Client: My target is the C-terminal domain of the bacterial flagellar motor switch protein FliG, and my binder is a nanobody. How does the starting design sit?

Target: MGSLDKTTESMILSSIDGIDPDVANEIRKLRFKFEDVQKIDDEGIRLILREVSSEDLLVALKTASDELKIKIFTNMSDRIANMLQEDLKLLGPTKISAVEKAQQKIVSICRHLEENGTIMIGQGEALV

Starting design: QVQLVESGGGLVQPGGSLRLSCAASGITYGYLIMGWYRQAPGKQRELVARSISDSLSAYADSVKGRFTISRDNDKSTVYLQMNSLKPEDTAVYYCNINIFDRLYLDLTDSWGQGTQVTVSS

Consultant: All structures and binding outcomes here are computed, not measured, and numbering runs sequentially along each chain. The nanobody covers a mostly helical surface. In CDR2, its Arg50 forms salt bridges with target Glu86 and Asp87, while Ser53 and Ser55 hydrogen-bond to target Glu55. In CDR3, Leu105 and Leu107 supply nonpolar packing, and Asp109 pairs with target Arg79.

Client: In the first round, is binding impaired by Y59F with L105Y?

Consultant: Yes, it is predicted to be impaired. Binder position 59, in CDR2, only grazes target Leu90 either way. Leu105 packs against target Arg46, Leu49 and Arg50 and makes a backbone hydrogen bond with Ser77. Tyrosine keeps Leu49 but trades the rest for Met76 and Ile80, so its bulk may displace the loop.

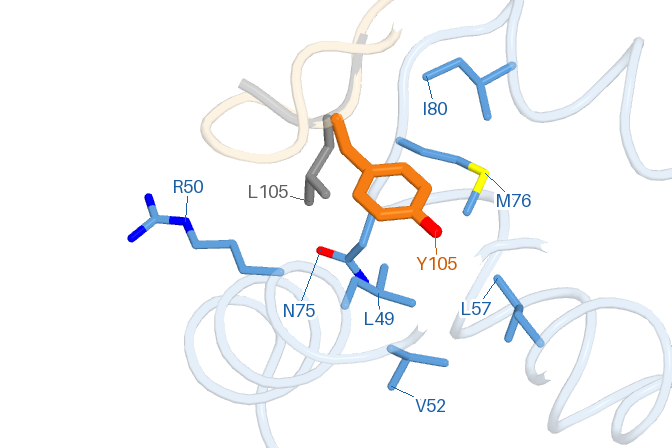
L105Y near target Leu49, Arg50, Met76 and Ile80, with the old side chain gray, the new one orange and target residues blue. The close-ups each come from a single predicted structure, whose polar contacts are dashed; the discussion ignores those that don't recur across predictions.

Client: Is the L56Y variant worse at binding than the current lead?

Consultant: Yes, it is predicted to be worse. The binder's Leu56, in CDR2, rests against target Glu55 and Leu91, whereas the variant has no reliable placement. The larger, rigid ring may not fit there.

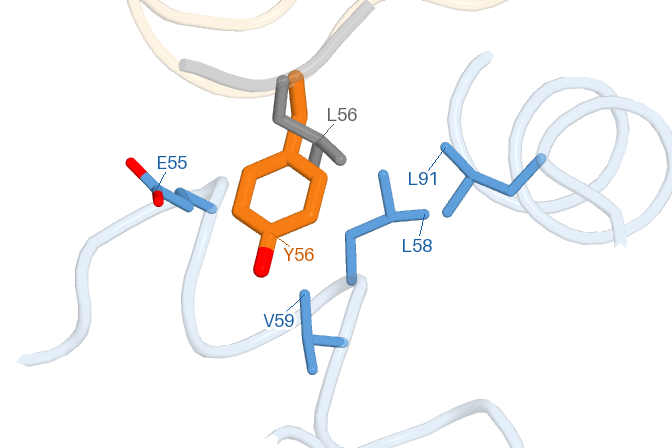
L56Y beside target Glu55, Leu58, Val59 and Leu91.

Client: Where does a variant with I52M, S55G, Y59W and D109G stand?

Consultant: Far behind the current lead in predicted binding, with no dependable pose. Glycines remove the side chains that bond to target Glu55 and Arg79, and methionine replaces the binder's Ile52, which packs on target Leu58 and Asp87. Losing polar anchors in both loops is a plausible cause, though no change is isolated.

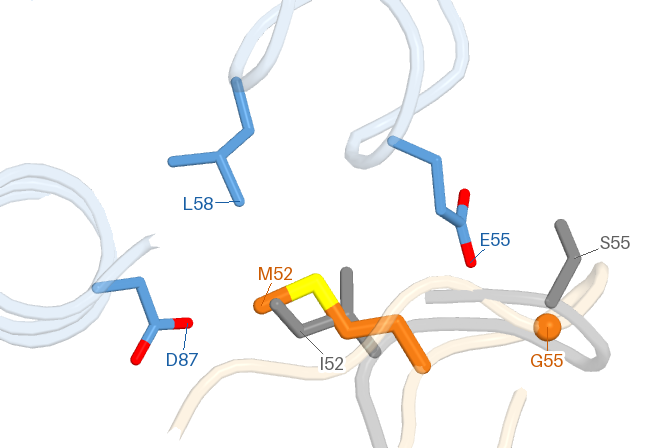
I52M and S55G near target Glu55, Leu58 and Asp87.

Client: Is binding diminished with R50I and L105I?

Consultant: Yes, sharply, according to the prediction, and the binder finds no convincing position. Isoleucine cannot replace the salt bridges from binder Arg50 to target Glu86 and Asp87. At 105, branching close to the backbone might also disturb the fit against target Leu49.

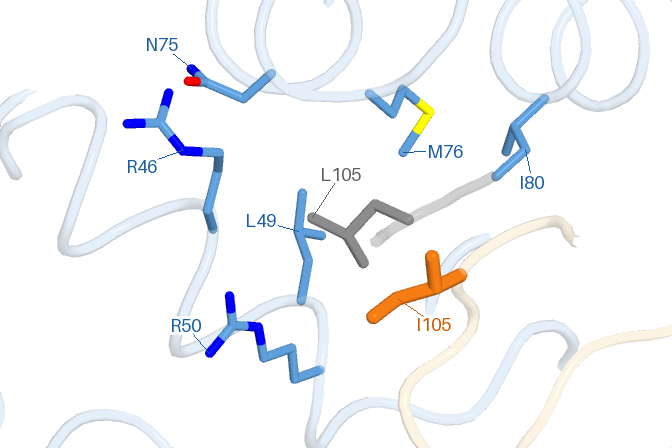
L105I laid onto the earlier design's pose, near target Arg46, Leu49 and Arg50.

Client: Should Y31R, R50K, I52T and R102T together keep, gain or lose binding?

Consultant: They are expected to lose a great deal, leaving the pose uncertain. Binder Tyr31, in CDR1, has no steady contact to give up, but Arg102 in CDR3 hydrogen-bonds to the backbone of target Arg50. Lysine at binder position 50 keeps the charge without arginine's broad bonding group, and threonine at 52 offers target Leu58 less nonpolar surface. Any of these could contribute.

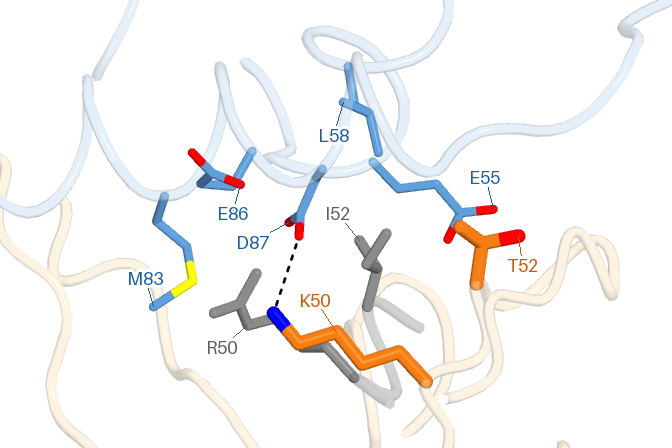
R50K and I52T near target Leu58, Met83, Glu86 and Asp87.

Client: Is binding impaired by R102G alone?

Consultant: Not at all; it is predicted to be enhanced, and this becomes the current lead. Glycine gives up the hydrogen bond and packing with target Arg50, only brushing it and Leu49. Elsewhere, binder Leu56 gains packing on target Leu58, and Asp109 on Arg79. Removing a positive charge beside a target arginine may help, as may a freer loop.

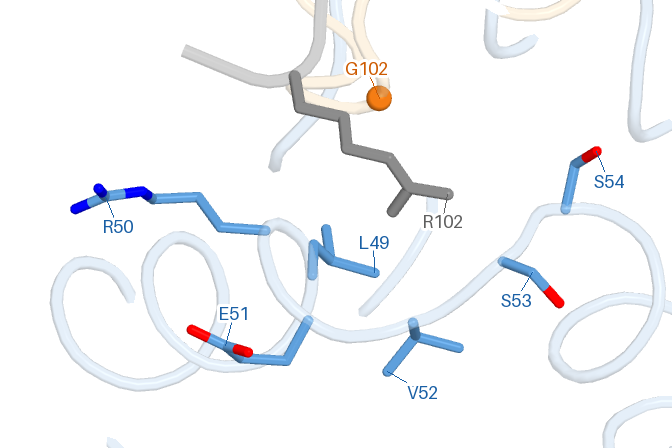
R102G beside target Leu49 and Arg50.

Client: Is the Y104D variant worse than the current lead?

Consultant: Yes, its predicted binding is worse. In the current lead, Tyr104 of CDR3 nestles among target Leu49, Leu57, Met76 and Leu84 and hydrogen-bonds to the backbone at Val52, Ser54 and Ser77. Aspartate merely skims Ser77. A charged side chain probably suits this greasy patch poorly.

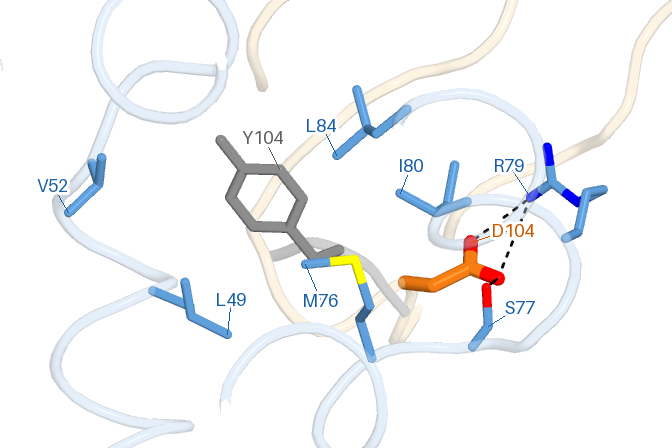
Y104D near target Leu49, Met76, Ser77 and Leu84.

Client: Where does Y31E with Y104V stand?

Consultant: Ahead in predicted binding, so both changes enter the current lead. Binder Glu31, like the tyrosine before it, has no steady contact. Val104 gives up tyrosine's hydrogen bonds but packs on target Arg46 and Leu49, while neighboring Leu103 picks up target Leu49 and Ser54. Nonpolar character may matter more here than a ring, though the two changes cannot be separated.

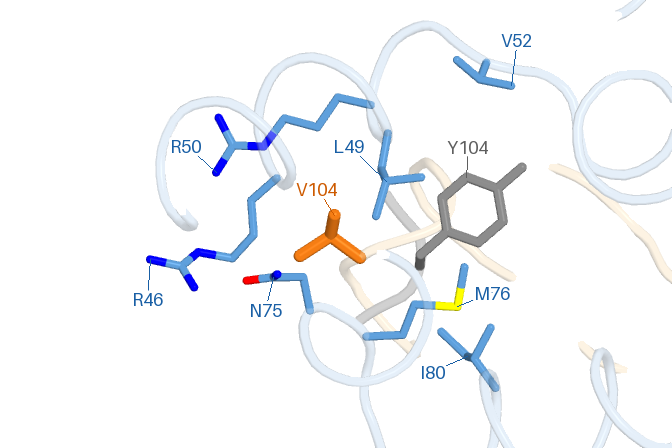
Y104V near target Arg46, Leu49 and Met76.

Client: Is binding diminished with S53F, Y59H, G102I and L103I?

Consultant: Yes, it is modelled as diminished. The pose shifts, and binder Arg50 loses its salt bridge to target Glu86 and its packing on Met83. Phe53 adds packing but cannot hydrogen-bond to target Glu55 as serine does. Ile102 reaches target Leu49, while Ile103 leaves it for target Arg50. The new packing apparently fails to repay the lost polar bonds.

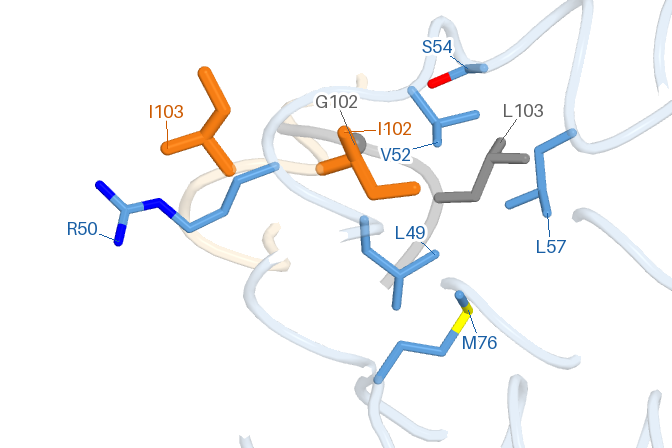
L103I and G102I near target Leu49, Arg50 and Ser54, with the old binder laid onto the new pose.

Client: Should Y29S keep, gain or lose binding?

Consultant: It is expected to keep about the same binding, so the current lead stays. Neither residue at this CDR1 position steadily touches the target. Binder Glu31 gains hydrogen bonds to target Ser54, without evident benefit.

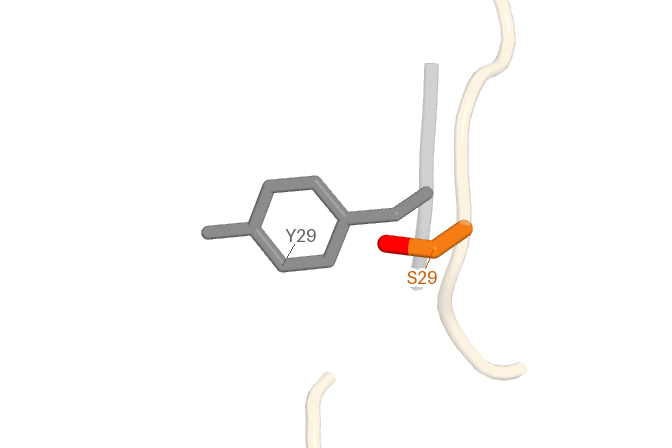
Y29S, with no target residue close enough to be drawn.

Client: Is binding impaired by R50G, A58S, G102L and D109E?

Consultant: Yes, severely in the prediction, and no trustworthy pose emerges. Glycine removes the binder's salt bridges to target Glu86 and Asp87, my main suspect. However, serine also makes position 58 polar, leucine adds bulk at 102, and glutamate lengthens the partner of target Arg79.

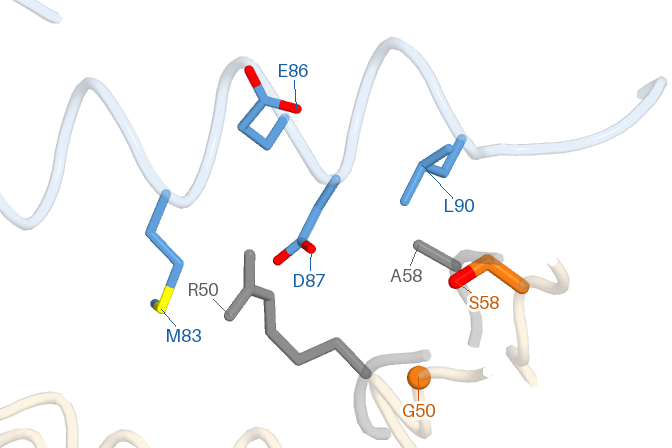
R50G and A58S near target Met83, Glu86, Asp87 and Leu90.

Client: Is the variant with F100L and T108R worse?

Consultant: No, it is predicted to be roughly equivalent, and neither CDR3 change is kept. Leucine packs on target Ile80 as phenylalanine does, suggesting the ring is dispensable. Arg108 loses threonine's backbone hydrogen bond to target Arg79 and hardly touches it, at no clear net cost.

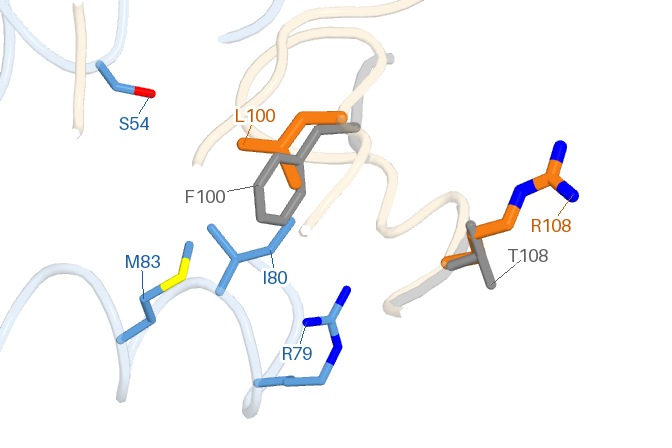
F100L and T108R near target Arg79, Ile80 and Met83.

Client: Where does S53N with T108S stand?

Consultant: Behind the current lead, by prediction. Binder Ser108 preserves the backbone bond to target Arg79. Asn53 still hydrogen-bonds to target Glu55, but its packing there goes, as does the bond from binder Ser55. The longer side chain may upset the way the serines share that glutamate.

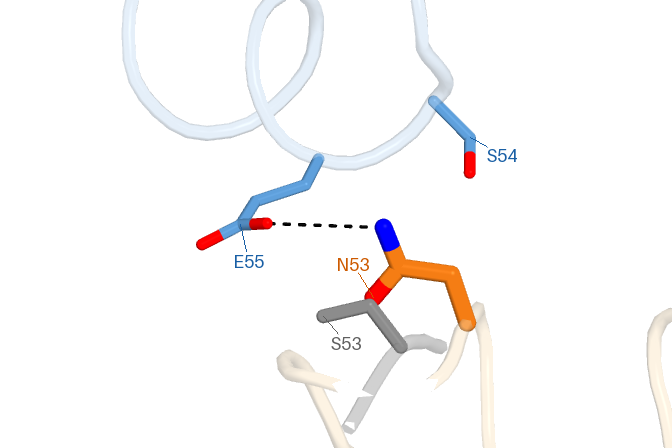
S53N beside target Ser54 and Glu55.

Client: Is binding diminished with I33V, F100P, L105Q and D106F?

Consultant: Yes, the prediction has it diminished. Binder Val33, in CDR1, still packs on target Met83, and position 105 makes only glancing contact before and after. Pro100 loses target Ile80. Phe106 packs on target Arg79, Ile80 and Met83 but forfeits aspartate's salt bridge to Arg79, which may be the costlier side of the trade.

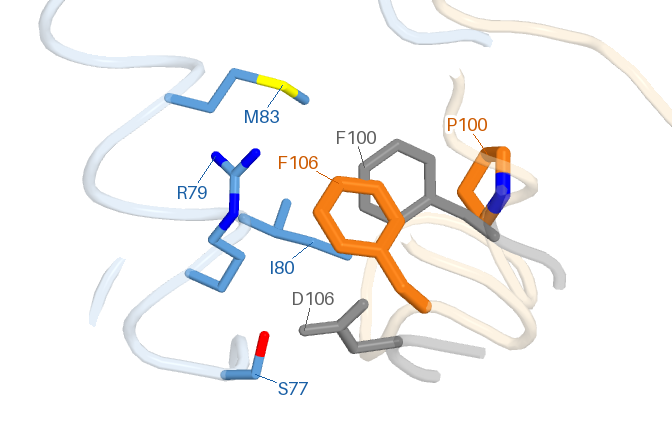
D106F and F100P near target Ser77, Arg79, Ile80 and Met83.

Client: Should L32I keep, gain or lose binding?

Consultant: It is expected to keep it about level, and is not adopted. Neither side chain at this CDR1 position makes lasting contact with the target.

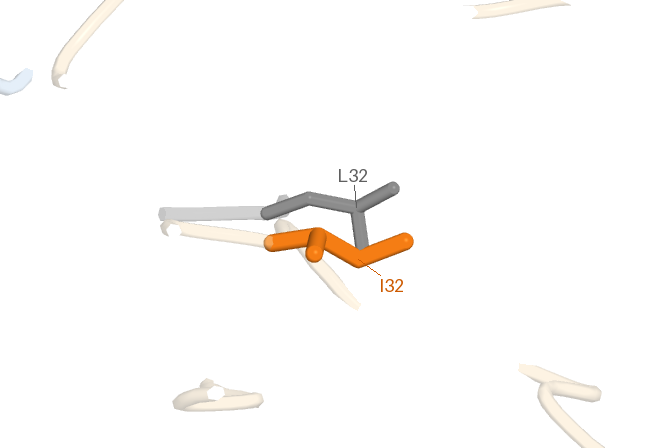
L32I, with no target residue near enough to show.

Client: Is binding impaired by A58V, F100I, G102P and L107Y?

Consultant: Not at all; it is predicted to be enhanced, and all four enter the current lead. In CDR2, Val58 extends alanine's contact with target Asp87 to Leu90 and Leu91. In CDR3, Tyr107 packs on target Arg79, Ile80 and Met83 and makes a backbone hydrogen bond to Arg79, where leucine had lost steady contact. Pro102 rests on target Arg50 and may stiffen the loop, while Ile100 touches Ile80 only lightly. Fuller nonpolar packing is a reasonable explanation, but no single change can claim the credit.

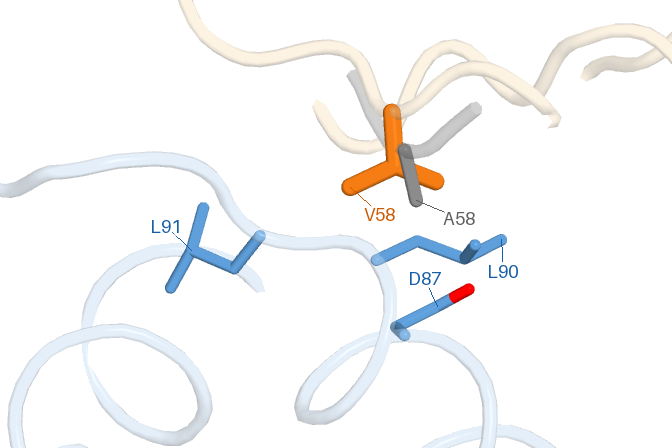
A58V beside target Asp87, Leu90 and Leu91.

Client: Is the variant with R50L and S53R worse?

Consultant: Yes, it is predicted to be far worse, with no credible pose. Leucine at binder position 50 cannot pair with target Glu86 and Asp87. Arg53 could attract target Glu55 in principle, but may be too long for serine's place.

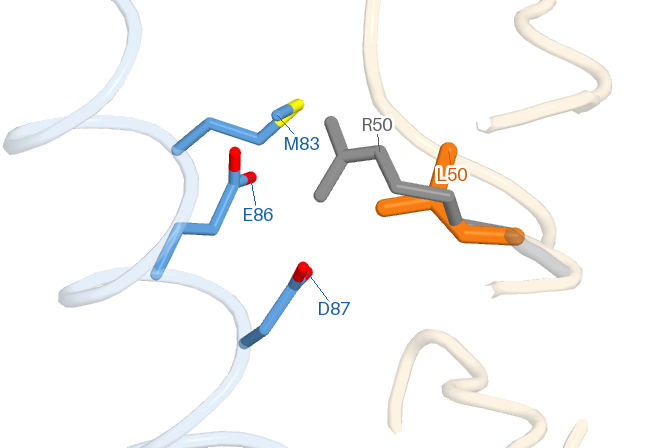
R50L laid onto the earlier design's pose, near target Met83, Glu86 and Asp87.

Client: Which design is best overall?

Consultant: The one carrying Y31E, A58V, F100I, R102P, Y104V and L107Y. Its predicted binding is far better than the start's, and its modelled interface is confident.

Final design: QVQLVESGGGLVQPGGSLRLSCAASGITYGELIMGWYRQAPGKQRELVARSISDSLSVYADSVKGRFTISRDNDKSTVYLQMNSLKPEDTAVYYCNINIIDPLVLDYTDSWGQGTQVTVSS

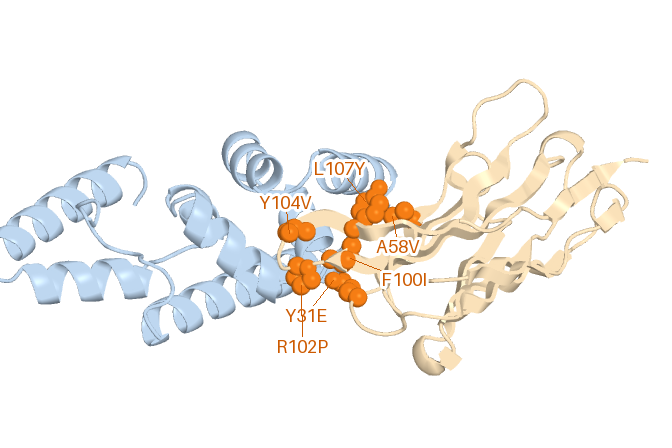
The whole final complex, with the target pale blue, the binder pale orange and side chains that differ from the start as orange spheres.

Client: What does this target want from a binder?

Consultant: The predictions favor polar anchors with nonpolar packing around them. Binder Arg50 pairs with target Glu86 and Asp87, and every variant replacing it fares far worse, although always alongside other changes. Small serines at 53 and 55 suit target Glu55, and aspartates at 106 and 109 suit target Arg79.

For packing, the predictions favor Ile52 against target Leu58, Val58 against Leu90 and Leu91, Leu105 against Leu49 and Met76, and Tyr107 against Ile80 and Met83. Binder position 102 does well with glycine or proline, and 104 with a nonpolar residue. The things to avoid are arginine at 102, aspartate at 104, tyrosine at 56, and larger side chains at 53 that disturb the bonding to target Glu55.